# Reshaping an antibody against a helix-turn-helix protein

Our target was a sigma factor-like helix-turn-helix DNA-binding protein from Metamycoplasmataceae, possibly just one domain of it: MKNKNTSLELREEYIKVFQKYSHVLTQNQYQIFHLYYIEDLSLSEIANILATTRANVHDTLTKARNNLKPFLFIE

Our starting binder was an antibody Fv: VH: QVQLVQSGAEVKKPGASVKVSCKASGYTFTRHAINWVRQATGQGLEWMGGMLPKYGVAGYAQKFQGRVTMTTNTAISTAYMELSSLRSEDTAVYYCVRESYDFSDDSVSSYLDPWGQGTLVTVSS VL: QSVLTQPPSASGTPGQRVTISCSGSSSNIGSNYVSWYQQLPGTAPKLLIYSNNKRPSGVPDRFSGSKSGTSASLAIGGLQSEDEADYYCAATDDSGIFAVVFGGGTRLTVL

Structure prediction before any mutation:
């Protein structure tokens, strides 16, 4: 998914838009996004903490990113 | 008048590569994702991948991983899709399409508008 | 093999109402907005419906969309001969930030 040359820039931009536009996320999406991007946890670590599957964490994180994606272009 | 104008039709032999261009106008190129969708004759639409021009980031459908590369030249508002190791089943019309966004609701909606005119790529021996 | 399921064909006579179904899953239609595209023969697809039920400028109000659970529906009222086309549903899929899934398409014939 991520291009290695630009992944740090995209990560920083997602963090910026999250801080401003997180109201578009459900509570579960917010929590998983925060654990992944702010707390820098792996998908497996998040799944263990939340007593769920890695696949569920991946899908929830993807939905959170899709909800935030348009705001990357505004900022 | 947002517009996507694609390069002309191509005839290729199996094993070759093709690179289709898509020039955007009428909007800020870096503010929208670009998607590529193909359609074989008499068949449905098949998503190939998408691209964030602002960040140089692409994501590809698993079927095309390893054969497709999507790039942009933001200075000329142009997107490119290159498909390698062509086979006869790659004969199709290839569309570029802009991703658009609706911010009206609590969640953001994405949809595809406008579409380029399409580029026929014919792969024959 | 399309990810979203549509009937391969539909038909009606002028003036009638026709519906076209689109069935998906919780990872696409169930969690994300649906859009519909009209493709006239020999042309590129054109946006017909976005955000489940909204019409872009220039699309007549006889076209309407709806979504319930993991399914979506396009309704065409007051059917006209110019409506003869292929119709595709689409949605984002939660498998990736770029992942778009399409229905297999429905060929509408106006009798």
């Amino acid at each position: 998914m991520k291009n290695k040359n630009t992944s740090l820039e995209l990560r920083e931009e997602y963090i910026k838009v999250f801080q401003k536009y997180s109201h578009v996320l459900t509570q579960n999406q917010y929590q998983i996004f925060h654990l992944y991007y702010i707390e820098d946890l792996s998908l497996s670590e998040i799944a263990n903490i939340l007593a769920t599957t890695r696949a569920n964490v991946h899908d929830t994180l993807t939905k959170a990113r899709n909800n935030l994606k348009p705001f990357l272009f505004i900022e | 008048q947002v517009q996507l104008v694609q390069s002309g039709a191509e005839v290729k032999k199996p094993g070759a590569s093709v690179k289709v261009s898509c020039k955007a106008s009428g909007y800020t190129f870096t503010r929208h994702a670009i998607n590529w969708v193909r359609q074989a004759t008499g068949q449905g639409l098949e998503w190939m991948g998408g691209m964030l021009p602002k960040y140089g980031v692409a994501g590809y459908a698993q079927k095309f991983q390893g054969r497709v590369t999507m790039t942009t030249n933001t200075a000329i508002s142009t997107a490119y899709m290159e498909l390698s190791s062509l086979r006869s089943e790659d004969t199709a019309v290839y569309y570029c399409v802009r991703e658009s966004y609706d911010f009206s609701d609590d969640s953001v909606s994405s949809y595809l508008d406008p579409w380029g005119q399409g580029t026929l790529v014919t792969v024959s021996s | 093999q399309s990810v979203l399921t549509q009937p391969p064909s539909a038909s009606g006579t002028p003036g009638q109402r026709v519906t076209i179904s689109c069935s998906g899953s919780s990872s696409n239609i169930g969690s994300n907005y649906v859009s519909w595209y009209q493709q006239l023969p020999g042309t590129a697809p054109k946006l017909l419906i976005y955000s489940n039920n909204k019409r872009p400028s220039g699309v007549p109000d006889r076209f309407s969309g709806s979504k319930s659970g993991t399914s979506a529906s396009l309704a065409i009222g007051g059917l006209q001969s110019e409506d003869e086309a292929d119709y595709y549903c689409a949605a984002t899929d939660d498998s990736g930030i770029f992942a778009v899934v399409f229905g297999g398409g429905t060929r509408l014939t106006v009798l």

Every structure and binding verdict here came from computation rather than experiment. Antibody residues carry HC or LC, for heavy or light chain, numbered sequentially along each; unlabelled residues are the target's.

The starting site was largely helical. The heavy chain covered a hydrophobic patch of Leu10 and Pro70 through Ile74 and formed a salt bridge with Lys69. The light chain met the polar stretch around Lys63, Arg65 and Asn66. Each mutant was built on the baseline, the best design so far, and compared with it.

## HC Ala33→Ile / LC Ser31→Trp

Predicted binding after HC Ala33→Ile / LC Ser31→Trp was worse than the baseline's. HC Ala33 had grazed Phe73, and LC Ser31 had hydrogen-bonded to Lys63. Either larger side chain might have crowded the interface, but the mutant had no reliable pose to inspect.

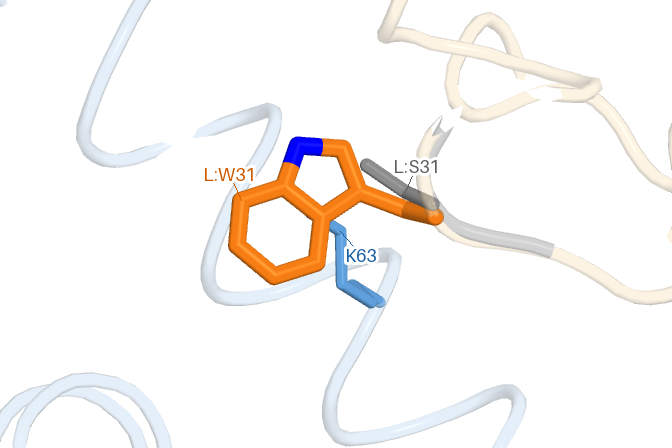
LC Ser31→Trp near Lys63, overlaid on the earlier pose, with the old side chain gray, the new orange and target residues blue. Only one of the repeated predictions is pictured each time, with dashes for its possible hydrogen bonds; the description keeps to bonds found in a majority of the models.

## HC Phe103→Tyr / Val108→Asp

With HC Phe103→Tyr / Val108→Asp, predicted affinity fell. Both original CDR-H3 residues had packed against Pro70 and Phe71. The mutant could not be placed confidently; burying a hydroxyl or carboxylate on that greasy surface was plausibly costly.

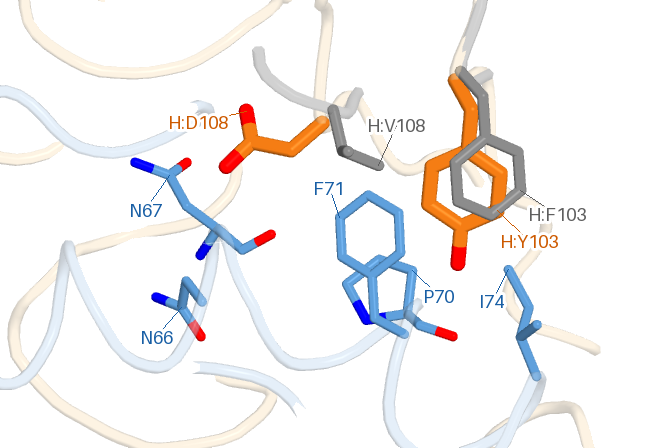
HC Phe103→Tyr / Val108→Asp, overlaid on the earlier pose, near Pro70, Phe71 and Ile74.

## LC Ser95→Pro / Ile97→Val

For LC Ser95→Pro / Ile97→Val, the computed binding outlook was likely negative. LC Ser95 had brushed His58 and Thr62, while LC Ile97 lay against Arg65. Proline might have distorted CDR-L3, or valine weakened the packing; no dependable pose emerged.

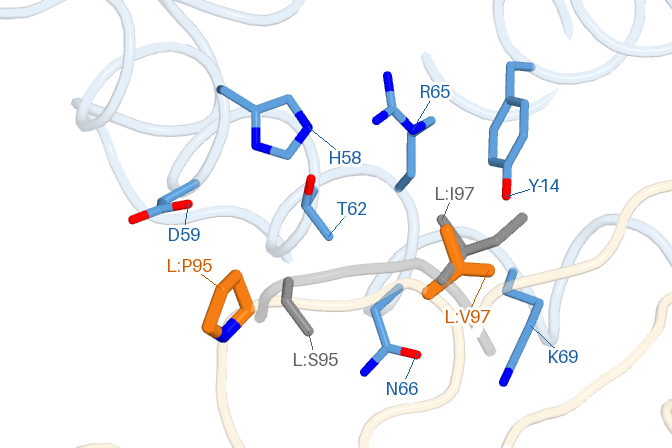
LC Ser95→Pro / Ile97→Val near His58, Thr62 and Arg65.

## HC Arg31→Phe

Following HC Arg31→Phe, we expected weaker binding than the baseline's. The arginine had rested on Phe73. Another aromatic ring might seem a natural partner, yet the mutant's placement was uncertain, leaving the loss unexplained.

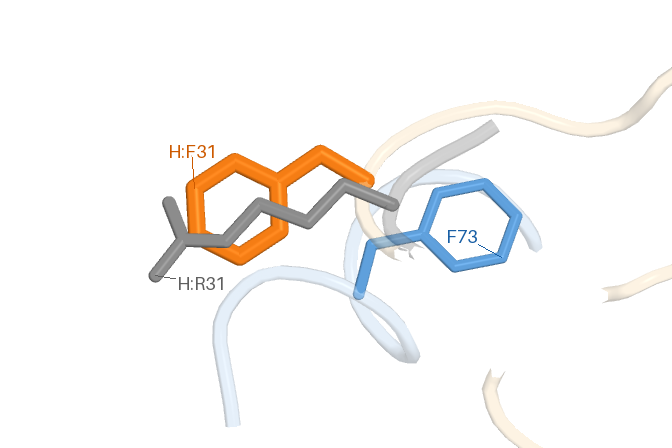
HC Arg31→Phe beside Phe73.

## HC Glu99→Trp

Modelled binding after HC Glu99→Trp fell below the baseline's. The glutamate had formed the salt bridge with Lys69. No credible pose remained, probably because a bulky, neutral ring had replaced the lysine's charge partner.

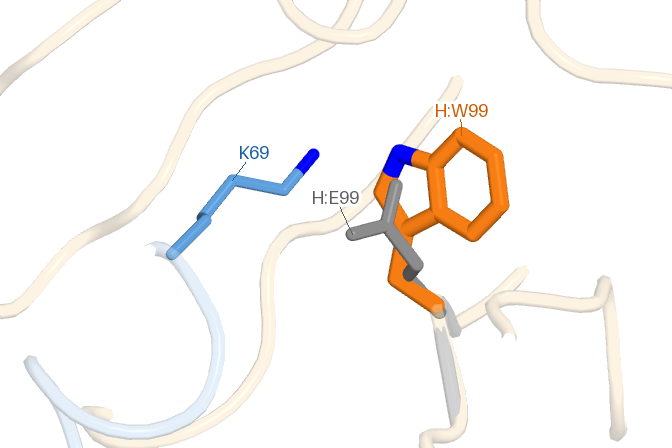
HC Glu99→Trp near Lys69, overlaid on the earlier pose.

## HC His32→Gln

With HC His32→Gln, predicted affinity worsened. The histidine had only skimmed Phe73, so its contacts hardly explained why this mutant lacked a trustworthy pose.

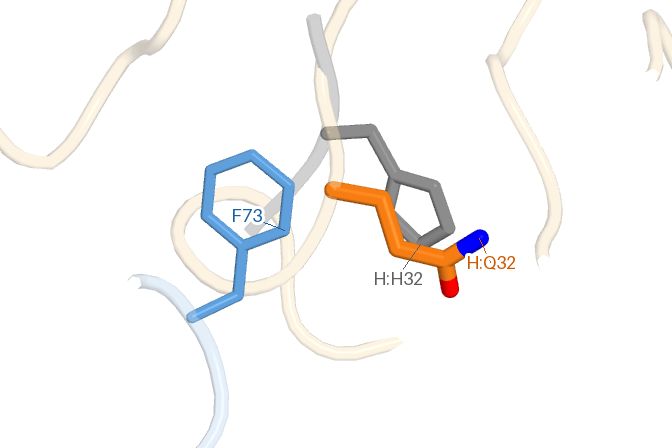
HC His32→Gln near Phe73.

## LC Ser27→Arg / Gly96→Asp

The computed outlook for LC Ser27→Arg / Gly96→Asp was likely positive, and this became the baseline. LC Ser27 had made no lasting contact, whereas the arginine reached Asp59 and formed a salt bridge. LC Asp96 lost the glycine's backbone hydrogen bond to Asn66, only brushing it and Thr62. The new charge pair was a plausible cause, though neither replacement was tested alone.

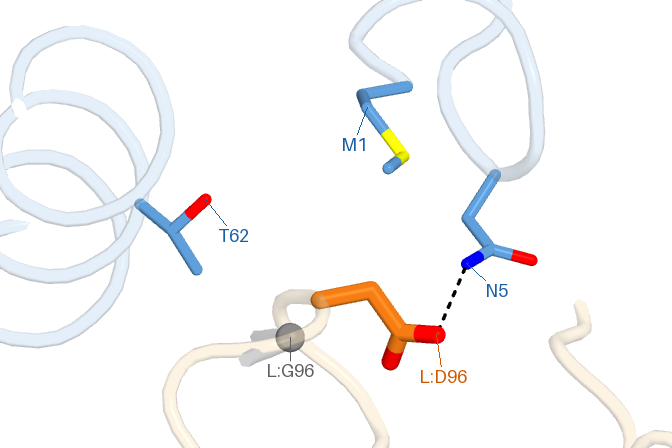
LC Gly96→Asp with Met1, Asn5 and Thr62.

## LC Ile97→Asp

Following LC Ile97→Asp, the target was predicted to be bound better, so we carried it forward. Isoleucine had packed against Arg65, its backbone hydrogen-bonding to Lys69. Aspartate traded those contacts for a salt bridge with Arg65, which apparently preferred an opposite charge to a hydrocarbon neighbour.

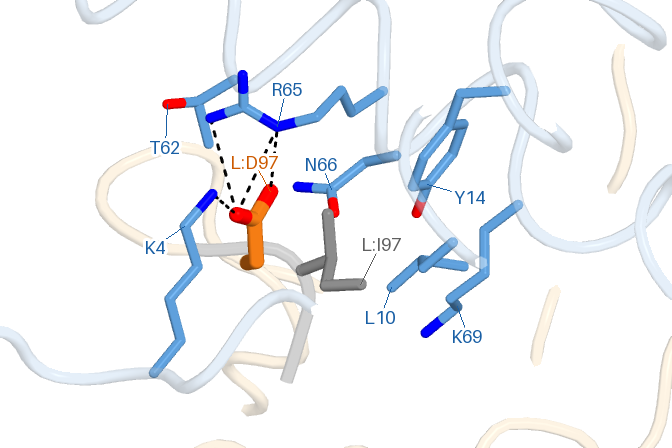
LC Ile97→Asp among Arg65, Asn66 and Lys69.

## HC Tyr55→Ile / LC Phe98→Met

Predicted binding after HC Tyr55→Ile / LC Phe98→Met was far worse than the baseline's. HC Tyr55 had packed against Leu10, Glu13 and Leu72, hydrogen-bonding to Glu13 and the Leu72 backbone. LC Phe98 had leaned on Lys69. With both rings and the hydroxyl gone, no convincing pose remained, and we could not apportion the loss.

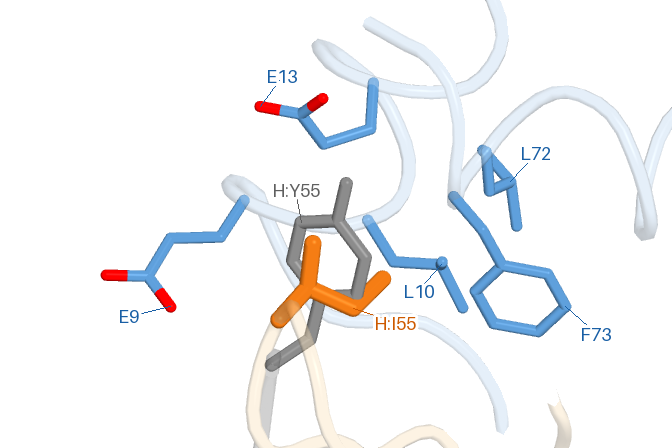
HC Tyr55→Ile near Leu10, Glu13 and Leu72.

## LC Asp94→Asn

With LC Asp94→Asn, predicted affinity improved greatly, giving a new baseline. The aspartate had lain against Lys63; the asparagine settled against Asp59, and HC Val108 gained contact with Asn67. Removing a negative charge while keeping the shape probably eased repulsion from Asp59.

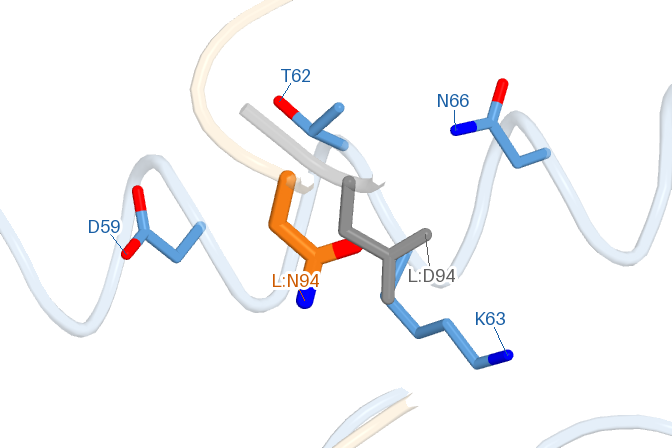
LC Asp94→Asn near Asp59 and Lys63.

## LC Arg27→Asn / Asp97→Ile

The modelled outlook for LC Arg27→Asn / Asp97→Ile was strongly negative. The salt bridges to Asp59 and Arg65 both vanished, and LC Phe98 left Lys69. LC Ile97 packed against Arg65, Asn66 and Lys69 and regained its backbone hydrogen bond, but this apparently could not replace the charge pairing.

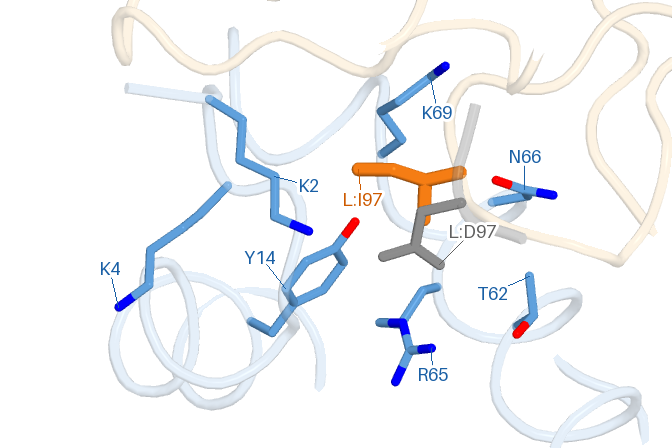
LC Asp97→Ile among Arg65, Asn66 and Lys69.

## LC Asn32→Ser / Asn94→Trp

Following LC Asn32→Ser / Asn94→Trp, we expected much weaker binding. LC Asn32 had hydrogen-bonded to Lys63, which the shorter serine did not reach. LC Trp94 lay on Lys63 and Asn66 instead of Asp59. HC Leu52 and HC Lys54 also lost Phe73, suggesting a wider shift that either replacement could have caused.

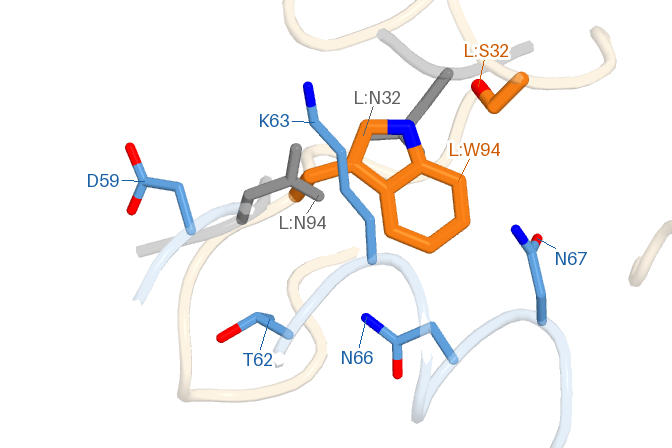
LC Asn32→Ser / Asn94→Trp near Asp59, Lys63 and Asn66.

## HC Tyr101→Met

Computed binding after HC Tyr101→Met was worse than the baseline's. Tyrosine had spanned Pro70 and Phe73; methionine kept Pro70 but exchanged Phe73 for Lys69. A flat ring seemed to fit that surface better than a flexible chain.

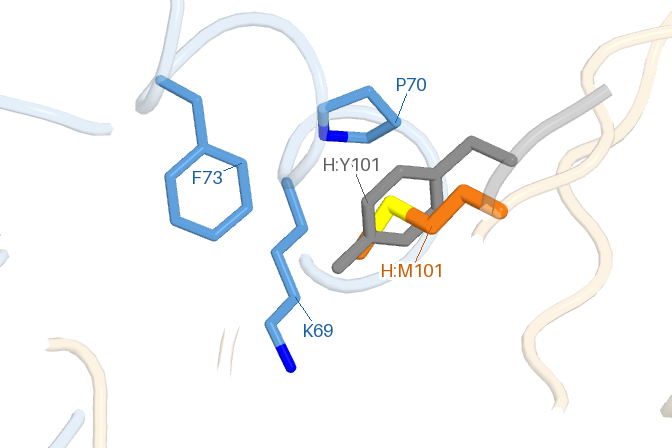
HC Tyr101→Met with Lys69, Pro70 and Phe73.

## HC Ser107→Asn

With HC Ser107→Asn, predicted affinity held about level, and the baseline stayed. Serine had grazed Val24 and Asn67. Asparagine hydrogen-bonded to Asn67, as did the HC Val108 backbone, but these bonds may merely have replaced bonds to water.

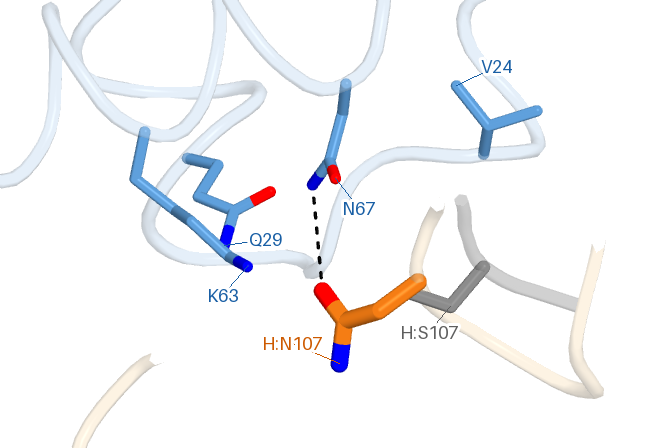
HC Ser107→Asn near Val24 and Asn67.

## HC Val57→Trp

The computed outlook for HC Val57→Trp was likely negative. Tryptophan kept valine's contact with Leu10 and added Asn5. However, HC Lys54 lost Phe73 and LC Asp97 lost its packing against Arg65, as though the bulk had nudged the antibody aside.

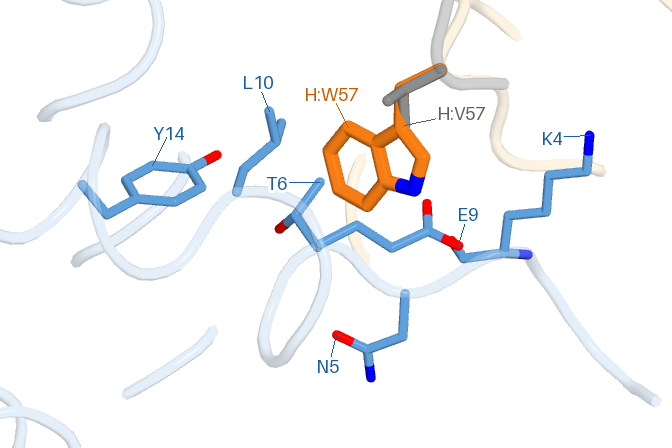
HC Val57→Trp near Asn5 and Leu10.

## LC Asn32→Glu

Following LC Asn32→Glu, the target was predicted to be bound less well. You might have anticipated a salt bridge with Lys63, but glutamate scarcely touched it, losing asparagine's hydrogen bond and packing. HC Arg31 and HC Lys54 also left Phe73. Geometry seemed to matter more than charge here.

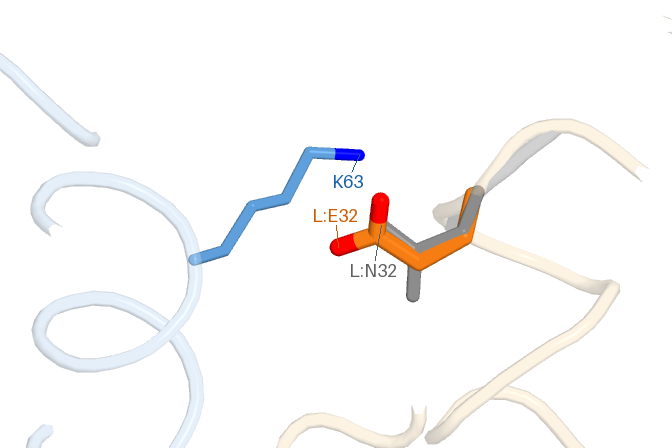
LC Asn32→Glu beside Lys63.

## HC Ser107→His

Predicted binding after HC Ser107→His was on par with the baseline's, which we kept. Histidine made no persistent contact where serine had brushed Val24 and Asn67. Like asparagine before it, this suggested a tolerant, peripheral position.

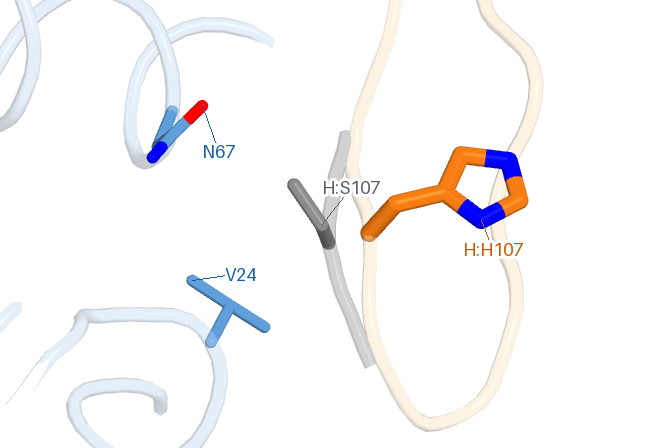
HC Ser107→His near Val24 and Asn67.

## HC Arg31→Asp

With HC Arg31→Asp, predicted affinity declined. Aspartate barely reached Phe73, and LC Phe98 lost Lys69, although HC Lys54 gained hydrogen bonds to the Phe73 and Glu75 backbones. Since phenylalanine had also fared worse, arginine's reach or positive charge probably suited this spot.

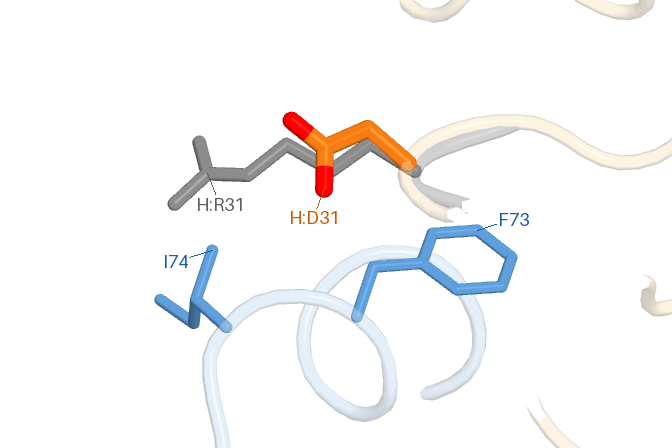
HC Arg31→Asp near Phe73 and Ile74.

## The final design

The best design carried LC Ser27→Arg / Asp94→Asn / Gly96→Asp / Ile97→Asp, with the heavy chain unchanged. It had a confidently modelled interface and far better predicted binding than the start.

Its sequence was: VH: QVQLVQSGAEVKKPGASVKVSCKASGYTFTRHAINWVRQATGQGLEWMGGMLPKYGVAGYAQKFQGRVTMTTNTAISTAYMELSSLRSEDTAVYYCVRESYDFSDDSVSSYLDPWGQGTLVTVSS VL: QSVLTQPPSASGTPGQRVTISCSGSSRNIGSNYVSWYQQLPGTAPKLLIYSNNKRPSGVPDRFSGSKSGTSASLAIGGLQSEDEADYYCAATDNSDDFAVVFGGGTRLTVL

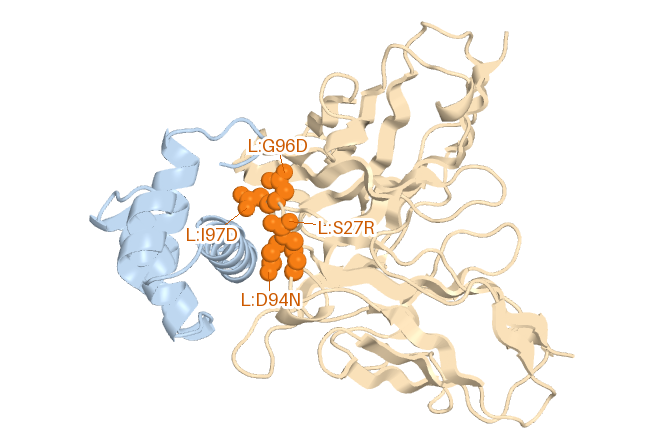
The final complex, target pale blue and binder pale orange, with side chains that differ from the start as orange spheres.

## What this target wanted

On the hydrophobic patch, the predictions favored keeping the existing fit: aromatic HC Tyr101 and HC Phe103 over Pro70, Phe71 and Phe73, compact HC Val57 at Leu10, and long HC Arg31 against Phe73. HC Tyr55 at Leu72 and HC Val108 at Pro70 also carried the interface, though they were changed only alongside other residues.

On the polar stretch, they favored well-placed opposite charges: LC Arg27 for Asp59, LC Asp97 for Arg65 and HC Glu99 for Lys69. Neutral amides suited LC Asn94 beside Asp59 and LC Asn32 at Lys63.

They argued against acids at those amide positions, against sacrificing salt bridges, and against adding bulk, since every mutant that introduced tryptophan fared worse. Extra hydrogen bonds around HC Ser107 brought no clear predicted gain.